Side chain swaps in a minibinder against a B30.2/SPRY domain

The starting design is a 66-residue helical minibinder set against a B30.2/SPRY domain-containing protein from Durocryptodira.

Starting design: QTIKQMLNNTFNKVHVVKNDYRIVKQKRKDNEGGEIYDELKQEEKELKELLDELEEIFDELMEMLQ

Target, possibly one domain of the full protein: MEQLLFSPAGFSLSAEDVTLDPDTAHPSLTLSKDRRSVTATNTRLALANHPGRFDIYSCVLGSAGYISGMHYWDVEVAGTGGWALGVTRESASRKGWFNFSPEQGTLAIQLSMGQYREVTAEWSPLDLPQSPSKIRVYLDYEGGVVCFYDADTMALIHAFTSSFQGKIYPFFWGDGELEGVGGCRLPAVR

Computed backbone of the complex, before any changes:
């Protein structure tokens, strides 16, 4: 892999216009009208039981999945609540109890209980020099890499390597403990 | 089960119970003076106790991993 994957100055890639898929959203999540914001709410919406909807974990996926190429999107993270964000395989579990991990198809980082961590079976902490307000998620499908950057400084937060098969979706989770916080917001591309 | 597997299970339960606690708490507030208020208050108390227990277990497992 060339240094360009870890050097912001070398990128000529345009941001993806990621929106959230309401059919995948757990009933305790509220999506904004433009489908670019998600927050955990104090109520459980009476939603139709969609086959692709998370029913235990308060997660939601991006509307488009990727099967090739290089993509990135920025996620604004706000407040003091917990969150996780990254990517997941189309084939990953959505119903019932299961684990989130790279082996199970989810490549994500999280902030929970005041600590940044990989979403892995190893429970490894991440040391960040400062709390990011915006995180860039970069996917290189053929290269088998997902990277996370502080979008303001372009400092590398974390990277995963994997062999991707099938569609890879943007992945979001929020615990909703605080008012309007713990939600993730996708800025409009334009 | 390994300590890491137990951490994953406990962490997942903490998040689900925390979400349910928040929802039941709001539902109790919305039903103040209503027929189901006492039932909701009891459910809220049970969820809070469970959440506290799960967070304690998580902390113990994290210490064992260190």
């Amino acid at each position: 892999m060339e240094q360009l994957l870890f050097s912001p100055a070398g990128f000529s890639l345009s941001a993806e216009d990621v929106t959230l898929d309401p059919d995948t959203a757990h009933p305790s999540l509220t999506l904004s009208k433009d489908r670019r914001s998600v927050t955990a709410t104090n109520t459980r919406l009476a939603l139709a039981n969609h086959p692709g909807r998370f029913d235990i974990y308060s997660c939601v996926l991006g509307s488009a999945g990727y099967i090739s190429g290089m993509h990135y999107w920025d996620v604004e993270v706000a407040g003091t609540g917990g969150w996780a964000l990254g990517v997941t395989r189309e084939s990953a579990s959505r119903k019932g109890w299961f684990n989130f991990s790279p082996e199970q198809g989810t490549l994500a980082i999280q902030l929970s209980m005041g600590q940044y961590r990989e979403v892995t079976a190893e429970w490894s902490p991440l040391d960040l020099p400062q709390s990011p307000s915006k995180i860039r998620v970069y996917l290189d499908y053929e290269g088998g890499v997902v990277c996370f950057y502080d979008a303001d400084t372009m400092a590398l937060i974390h990277a995963f390597t994997s062999s991707f098969q099938g569609k890879i979706y943007p992945f979001f989770w929020g615990d909703g403990e605080l008012e309007g916080v713990g939600g993730c917001r996708l800025p409009a591309v334009r | 089960q390994t300590i890491k597997q137990m951490l994953n299970n406990t962490f997942n339960k903490v998040h689900v119970v925390k979400n349910d606690y928040r929802i039941v708490k709001q539902k109790r507030k919305d039903n103040e003076g209503g027929e189901i208020y006492d039932e909701l208050k009891q459910e809220e108390k049970e969820l809070k106790e469970l959440l506290d227990e799960l967070e304690e277990i998580f902390d113990e497992l994290m210490e064992m991993l260190q």

The binder's first helix makes nearly all the contacts. Its early turns lie against target Trp123, its middle crosses target Ile56, Tyr57 and Trp97, and its later turns reach the target loop around Asn42. From the second helix, binder Phe58 rests on target Met113 and Trp123.

All structures and outcomes here are computational predictions, not measurements. Each round makes one swap in the baseline, meaning the best design so far, and compares the two.

Problem 1. Binder Ile23 rests against target Asn42 and Thr43. Might the I23W variant be expected to bind the target more poorly?

Solution. No; predicted binding is similar, and the baseline stands. Tryptophan shifts along the target loop to Thr43 and Arg44, apparently trading one contact for another.

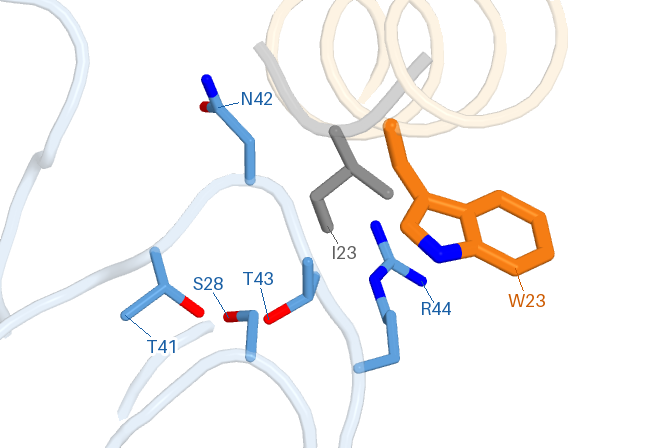
I23W, with the old side chain in gray, the new one in orange, and target residues including Asn42, Thr43 and Arg44 in blue. Only one of the repeated predictions is pictured each time, with dashes for its possible hydrogen bonds; only those that persist from model to model count as bonds in the text.

Problem 2. Leucine rearranges the branching of that same isoleucine beside target Asn42 and Thr43. For the I23L variant, indicate the direction of any change in binding.

Solution. No directional change is predicted, so Ile23 stays. Leucine keeps both neighbors and adds target Ser28 and Arg44, a reminder that touching more residues need not help.

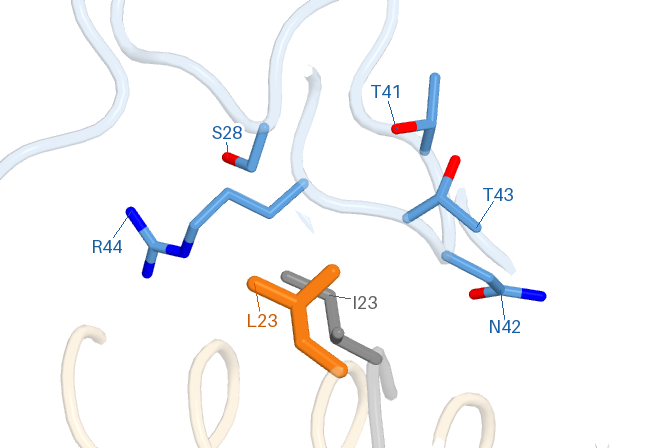
I23L beside target Ser28, Asn42, Thr43 and Arg44.

Problem 3. Arginine puts a positive charge where binder Ile23 meets target Asn42 and Thr43. Is I23R expected to increase affinity?

Solution. No; a decrease is expected, and the swap is dropped. This variant cannot be placed reliably on the target, so its contacts are unknown. Repulsion from target Arg44 is one possible cause.

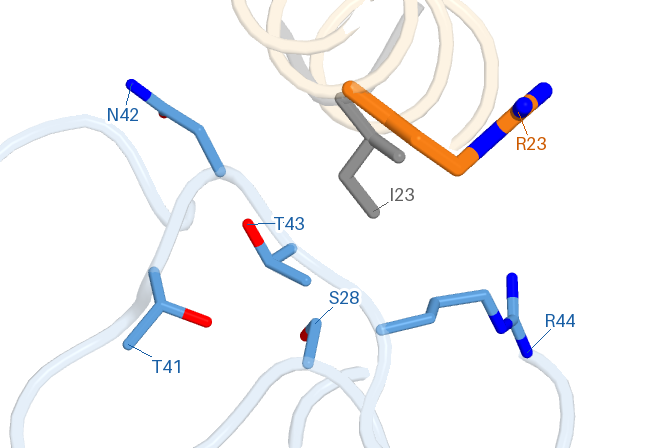
I23R with target Asn42, Thr43 and Arg44.

Problem 4. Binder Leu7, early in the first helix, lies against target Trp123. Might the L7P variant bind more poorly?

Solution. No; modelled binding is similar, and the baseline is unchanged. Proline still touches target Trp123, although binder Lys4 loses its salt bridge to target Glu122. Proline usually strains a helix, but may cost less this near its start.

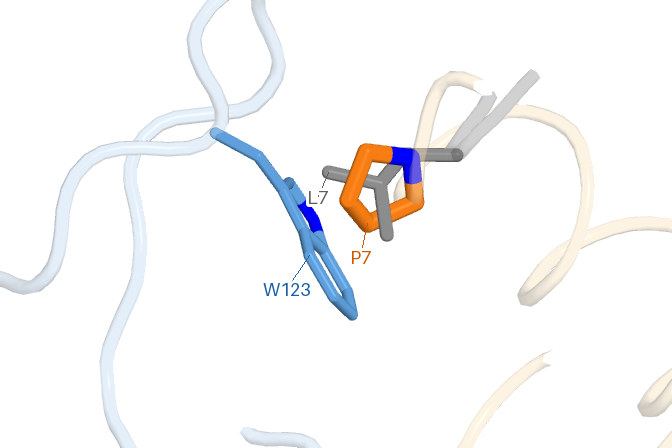
L7P next to target Trp123.

Problem 5. Alanine trims binder Leu7 to a methyl group facing target Trp123. For L7A, indicate the direction of any change in binding.

Solution. Upward: predicted binding improves, and L7A enters the baseline. Alanine keeps the contact with target Trp123. Binder Gln5 now meets target Ala121, binder Asn8 hydrogen-bonds to the backbone of target Thr120, and binder Phe11 reaches target Met113. The salt bridge from binder Lys4 is lost, as is the packing of binder Asn12 against target Tyr57. The helix may settle more favorably, but several of these shifts also occur with proline, so they do not fully explain the gain.

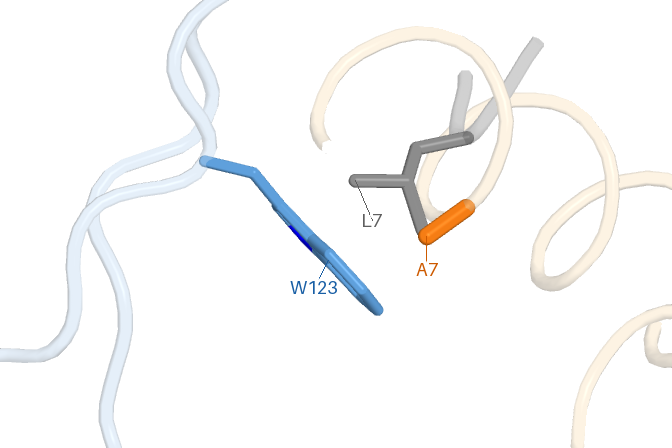
L7A next to target Trp123.

Problem 6. In this baseline, binder His15, midway along the first helix, touches and hydrogen-bonds to target Asp175. Is H15Y expected to increase affinity?

Solution. No; no change is expected, and His15 remains. Tyrosine lies against target Trp173, Asp175 and Gly176, and hydrogen-bonds to target Ser58 and the backbone from Gly174 to Gly176. These bonds may only repay the cost of taking polar groups out of water.

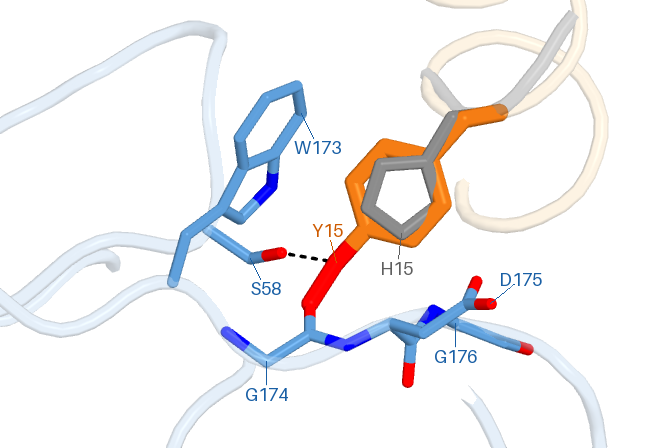
H15Y among target Ser58, Trp173, Gly174, Asp175 and Gly176.

Problem 7. Binder Asn19, a turn farther along, hydrogen-bonds to target Ser28. Might the N19R variant be expected to bind more poorly?

Solution. No; it is predicted to bind far better, and N19R is carried forward. Arginine lies against target His26 and Ser28 and hydrogen-bonds to target His26, Ser58 and the backbone of Ile56. Its length and its several hydrogen bond donors probably let it engage groups beyond asparagine's reach. That seems to outweigh both the nearby positive charge of target Arg44 and the hydrogen bonds that binder Arg22 gives up.

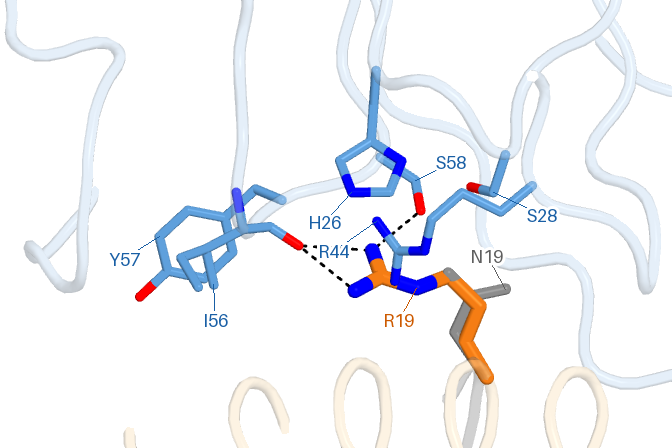
N19R among target His26, Ser28, Arg44, Ile56 and Ser58.

Problem 8. Binder Gln42, on the second helix, has no lasting contact with the target. For Q42E, indicate the direction of any change in binding.

Solution. The prediction moves in neither direction, so the baseline holds. Glutamate also finds no steady partner, which presumably leaves its charge little to act on.

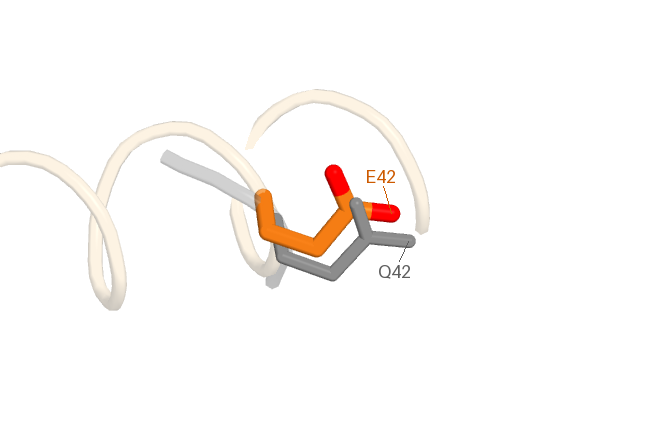
Q42E on the binder, with no target residue near enough to draw.

Problem 9. Binder Asn12, on the first helix, now only grazes target Tyr57. Is N12Q expected to increase affinity?

Solution. No; expected affinity is about the same, and Asn12 stays. The longer amide brushes target Tyr57, Phe98 and Phe100, probably too lightly to matter.

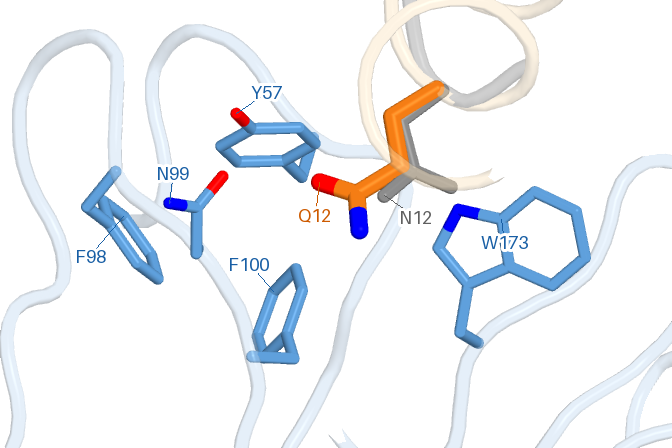
N12Q near target Tyr57, Phe98 and Phe100.

Problem 10. Binder Asp20, on the first helix, forms a salt bridge with target Arg44. Might the D20E variant bind more poorly?

Solution. Yes, poorer binding is expected, so Asp20 is kept. Glutamate preserves the salt bridge, but binder Arg19 loses its hydrogen bond and packing with target His26 and no longer sits close to target Arg44. The extra methylene seems to disturb this cluster: even a conservative swap can act through a neighbor.

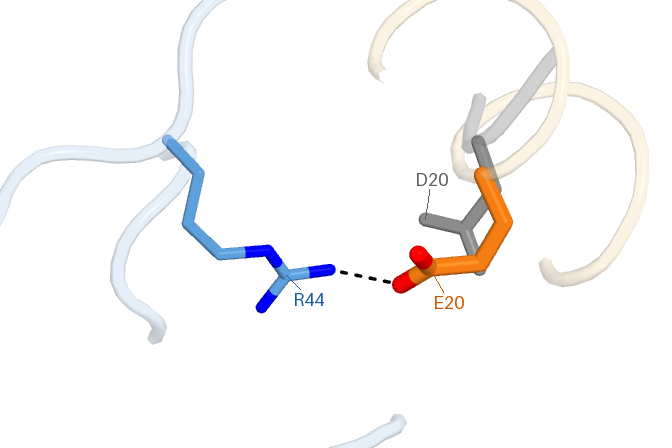
D20E opposite target Arg44.

Problem 11. Binder Phe11, on the first helix, sits against target Ser112, Met113 and Trp123. For F11A, indicate the direction of any change in binding.

Solution. Upward: computed binding improves, and F11A joins the baseline. Alanine still touches target Met113 and Trp123. Binder Val14 and His15 now meet target Met113 too, and His15 hydrogen-bonds to target Ser112. Removing the ring plausibly gives these neighbors room to approach.

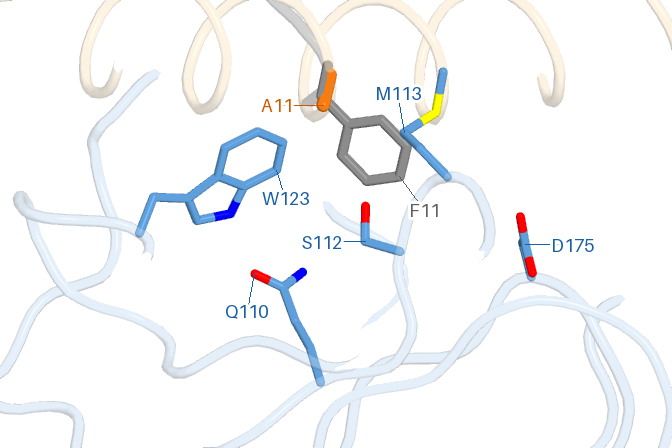
F11A beside target Ser112, Met113 and Trp123.

Problem 12. Binder Gln5, near the start of the first helix, leans on target Ala121. Is Q5H expected to increase affinity?

Solution. No; no change is predicted, and Gln5 remains. Histidine only skims target Asn99 and Ala121, suggesting that close packing here contributes little.

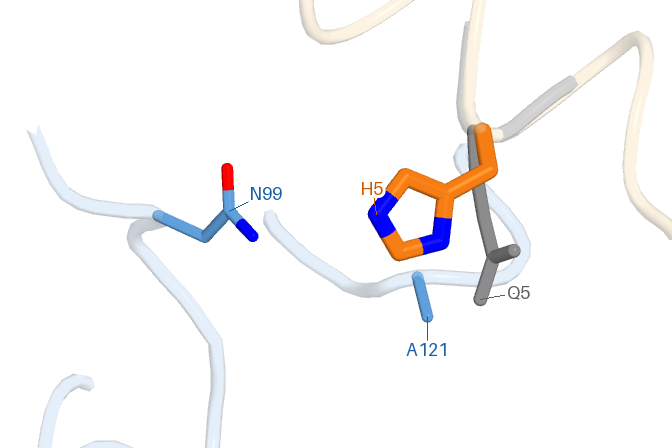
Q5H near target Asn99 and Ala121.

Problem 13. Binder Val16, in the middle of the first helix, sits among target Ile56, Tyr57 and Trp97. Might the V16M variant be expected to bind more poorly?

Solution. Yes, far poorer binding is expected, and the swap is dropped. Methionine touches target Ile56 and Trp97 but loses Tyr57. Binder His15 and Ile23 lose contacts, and binder Arg19 loses its hydrogen bond to target His26, although binder Met62 gains a contact with target Trp123. The longer side chain probably fits this hydrophobic patch badly and displaces the helix.

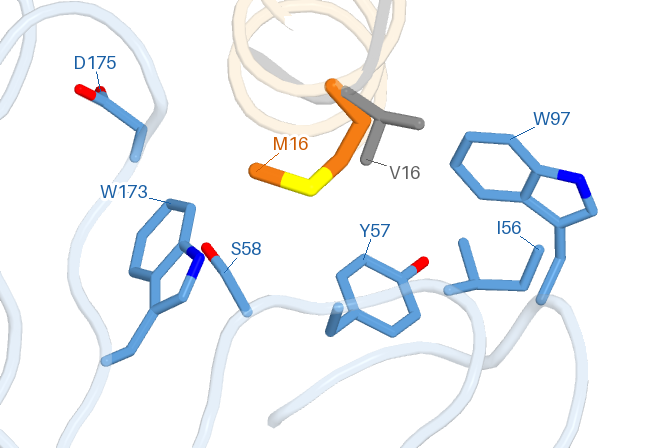
V16M among target Ile56, Tyr57 and Trp97.

Problem 14. Binder Asn9, on the first helix, makes glancing contact with target Asn99. For N9H, indicate the direction of any change in binding.

Solution. No directional change is predicted, and the baseline stands. Histidine meets the same residue just as faintly, as suits a position at the rim of the interface.

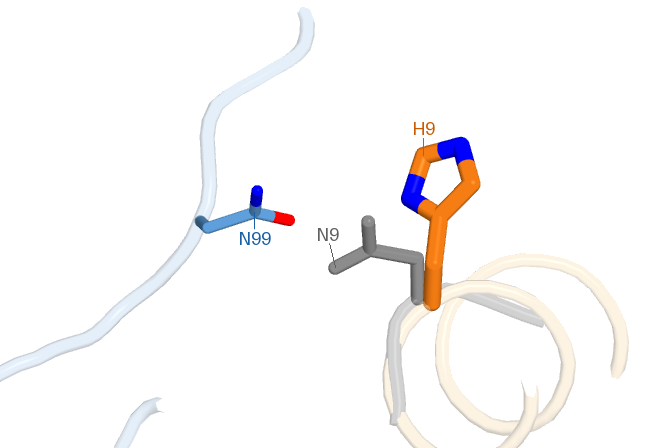
N9H near target Asn99.

Problem 15. Aspartate adds a negative charge where binder Asn12 grazes target Tyr57. Is N12D expected to increase affinity?

Solution. No; similar affinity is expected, so Asn12 stays. Aspartate sits more closely against target Tyr57. Among other shifts, binder Asn8 leaves target Trp123 for target Arg117, while binder Lys4 forms a backbone hydrogen bond with that tryptophan. Gains and losses appear to cancel.

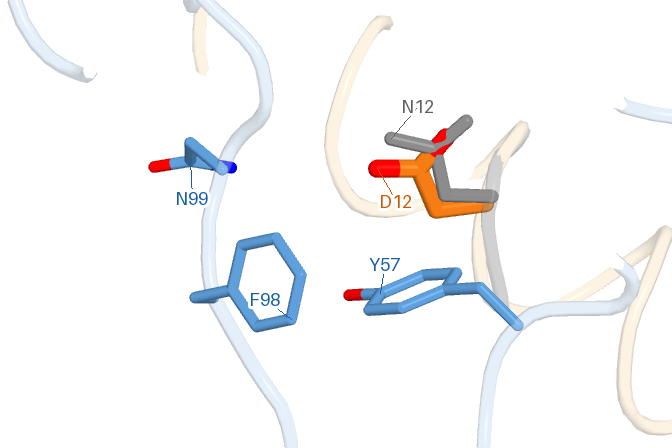
N12D near target Tyr57, Phe98 and Asn99.

Problem 16. Binder Ala7 touches target Trp123. Might the A7M variant bind more poorly?

Solution. No; predicted binding is similar, and Ala7 is retained. Methionine also rests on target Trp123, which gains a backbone hydrogen bond with binder Lys4 as binder Asn8 leaves it for target Asn99. Since a long side chain is tolerated, small size alone is unlikely to explain alanine's advantage over leucine.

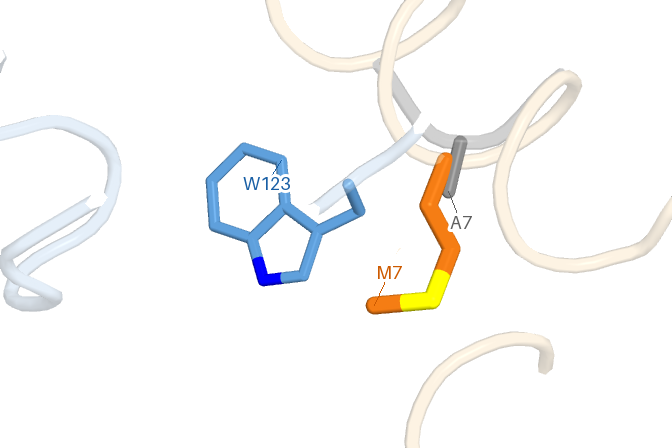
A7M next to target Trp123.

Problem 17. Glutamate brings a carboxylate to where binder Val16 meets target Ile56, Tyr57 and Trp97. Is V16E expected to increase affinity?

Solution. No; a large decrease is expected, and Val16 is kept. Glutamate touches target Tyr57 and Trp97 and hydrogen-bonds to target Ser58 and Trp173, but loses target Ile56. Like methionine, it probably lacks the compact shape this patch suits, and partly burying a charge may add to the cost.

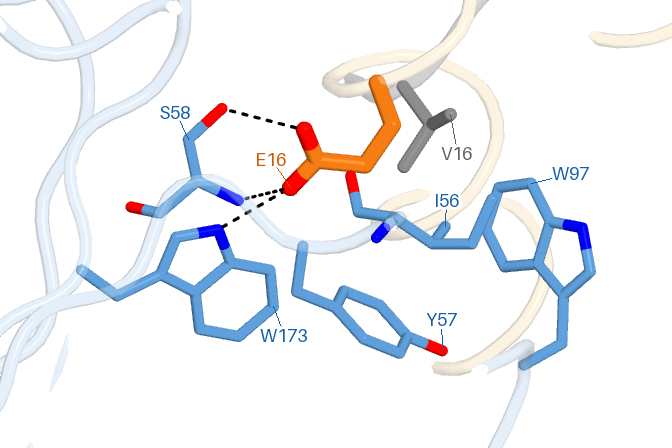
V16E among target Ile56, Tyr57, Ser58, Trp97 and Trp173.

The best design overall carries L7A, F11A and N19R. It is predicted to bind far better than the start, and its interface is modelled with confidence.

Final design: QTIKQMANNTANKVHVVKRDYRIVKQKRKDNEGGEIYDELKQEEKELKELLDELEEIFDELMEMLQ

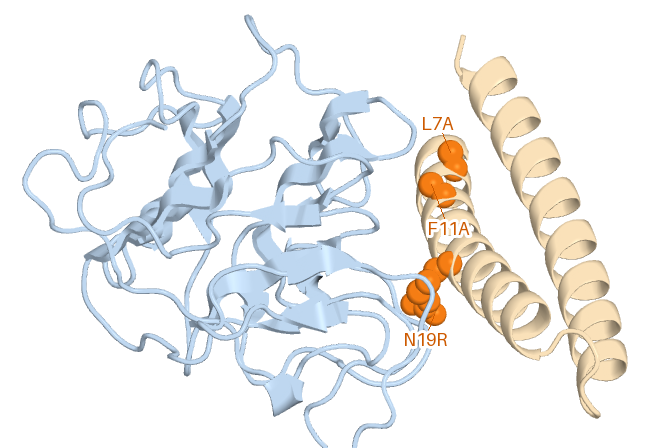
The final complex, with the target in pale blue, the binder in pale orange, and side chains that differ from the start as orange spheres.

The predictions favor a binder that lays one helix across this target, centered on positions 16, 19 and 20. Position 16 does best with compact, hydrophobic valine against target Ile56, Tyr57 and Trp97. Position 19 favors arginine, whose long side chain hydrogen-bonds to target His26, Ser58 and the Ile56 backbone. Position 20 favors the shorter acid, aspartate, paired with target Arg44.

Near target Met113 and Trp123, the predictions prefer alanine to phenylalanine at binder position 11, apparently leaving room for binder Val14 and His15. At position 7 they prefer alanine to leucine, with methionine doing about as well as alanine. The swaps tried at binder positions 5, 9, 12, 15 and 42 make little difference, and position 23 accepts several hydrophobic side chains. The choices to avoid, by these predictions, are methionine or glutamate at 16, glutamate at 20 and, with less structural certainty, arginine at 23.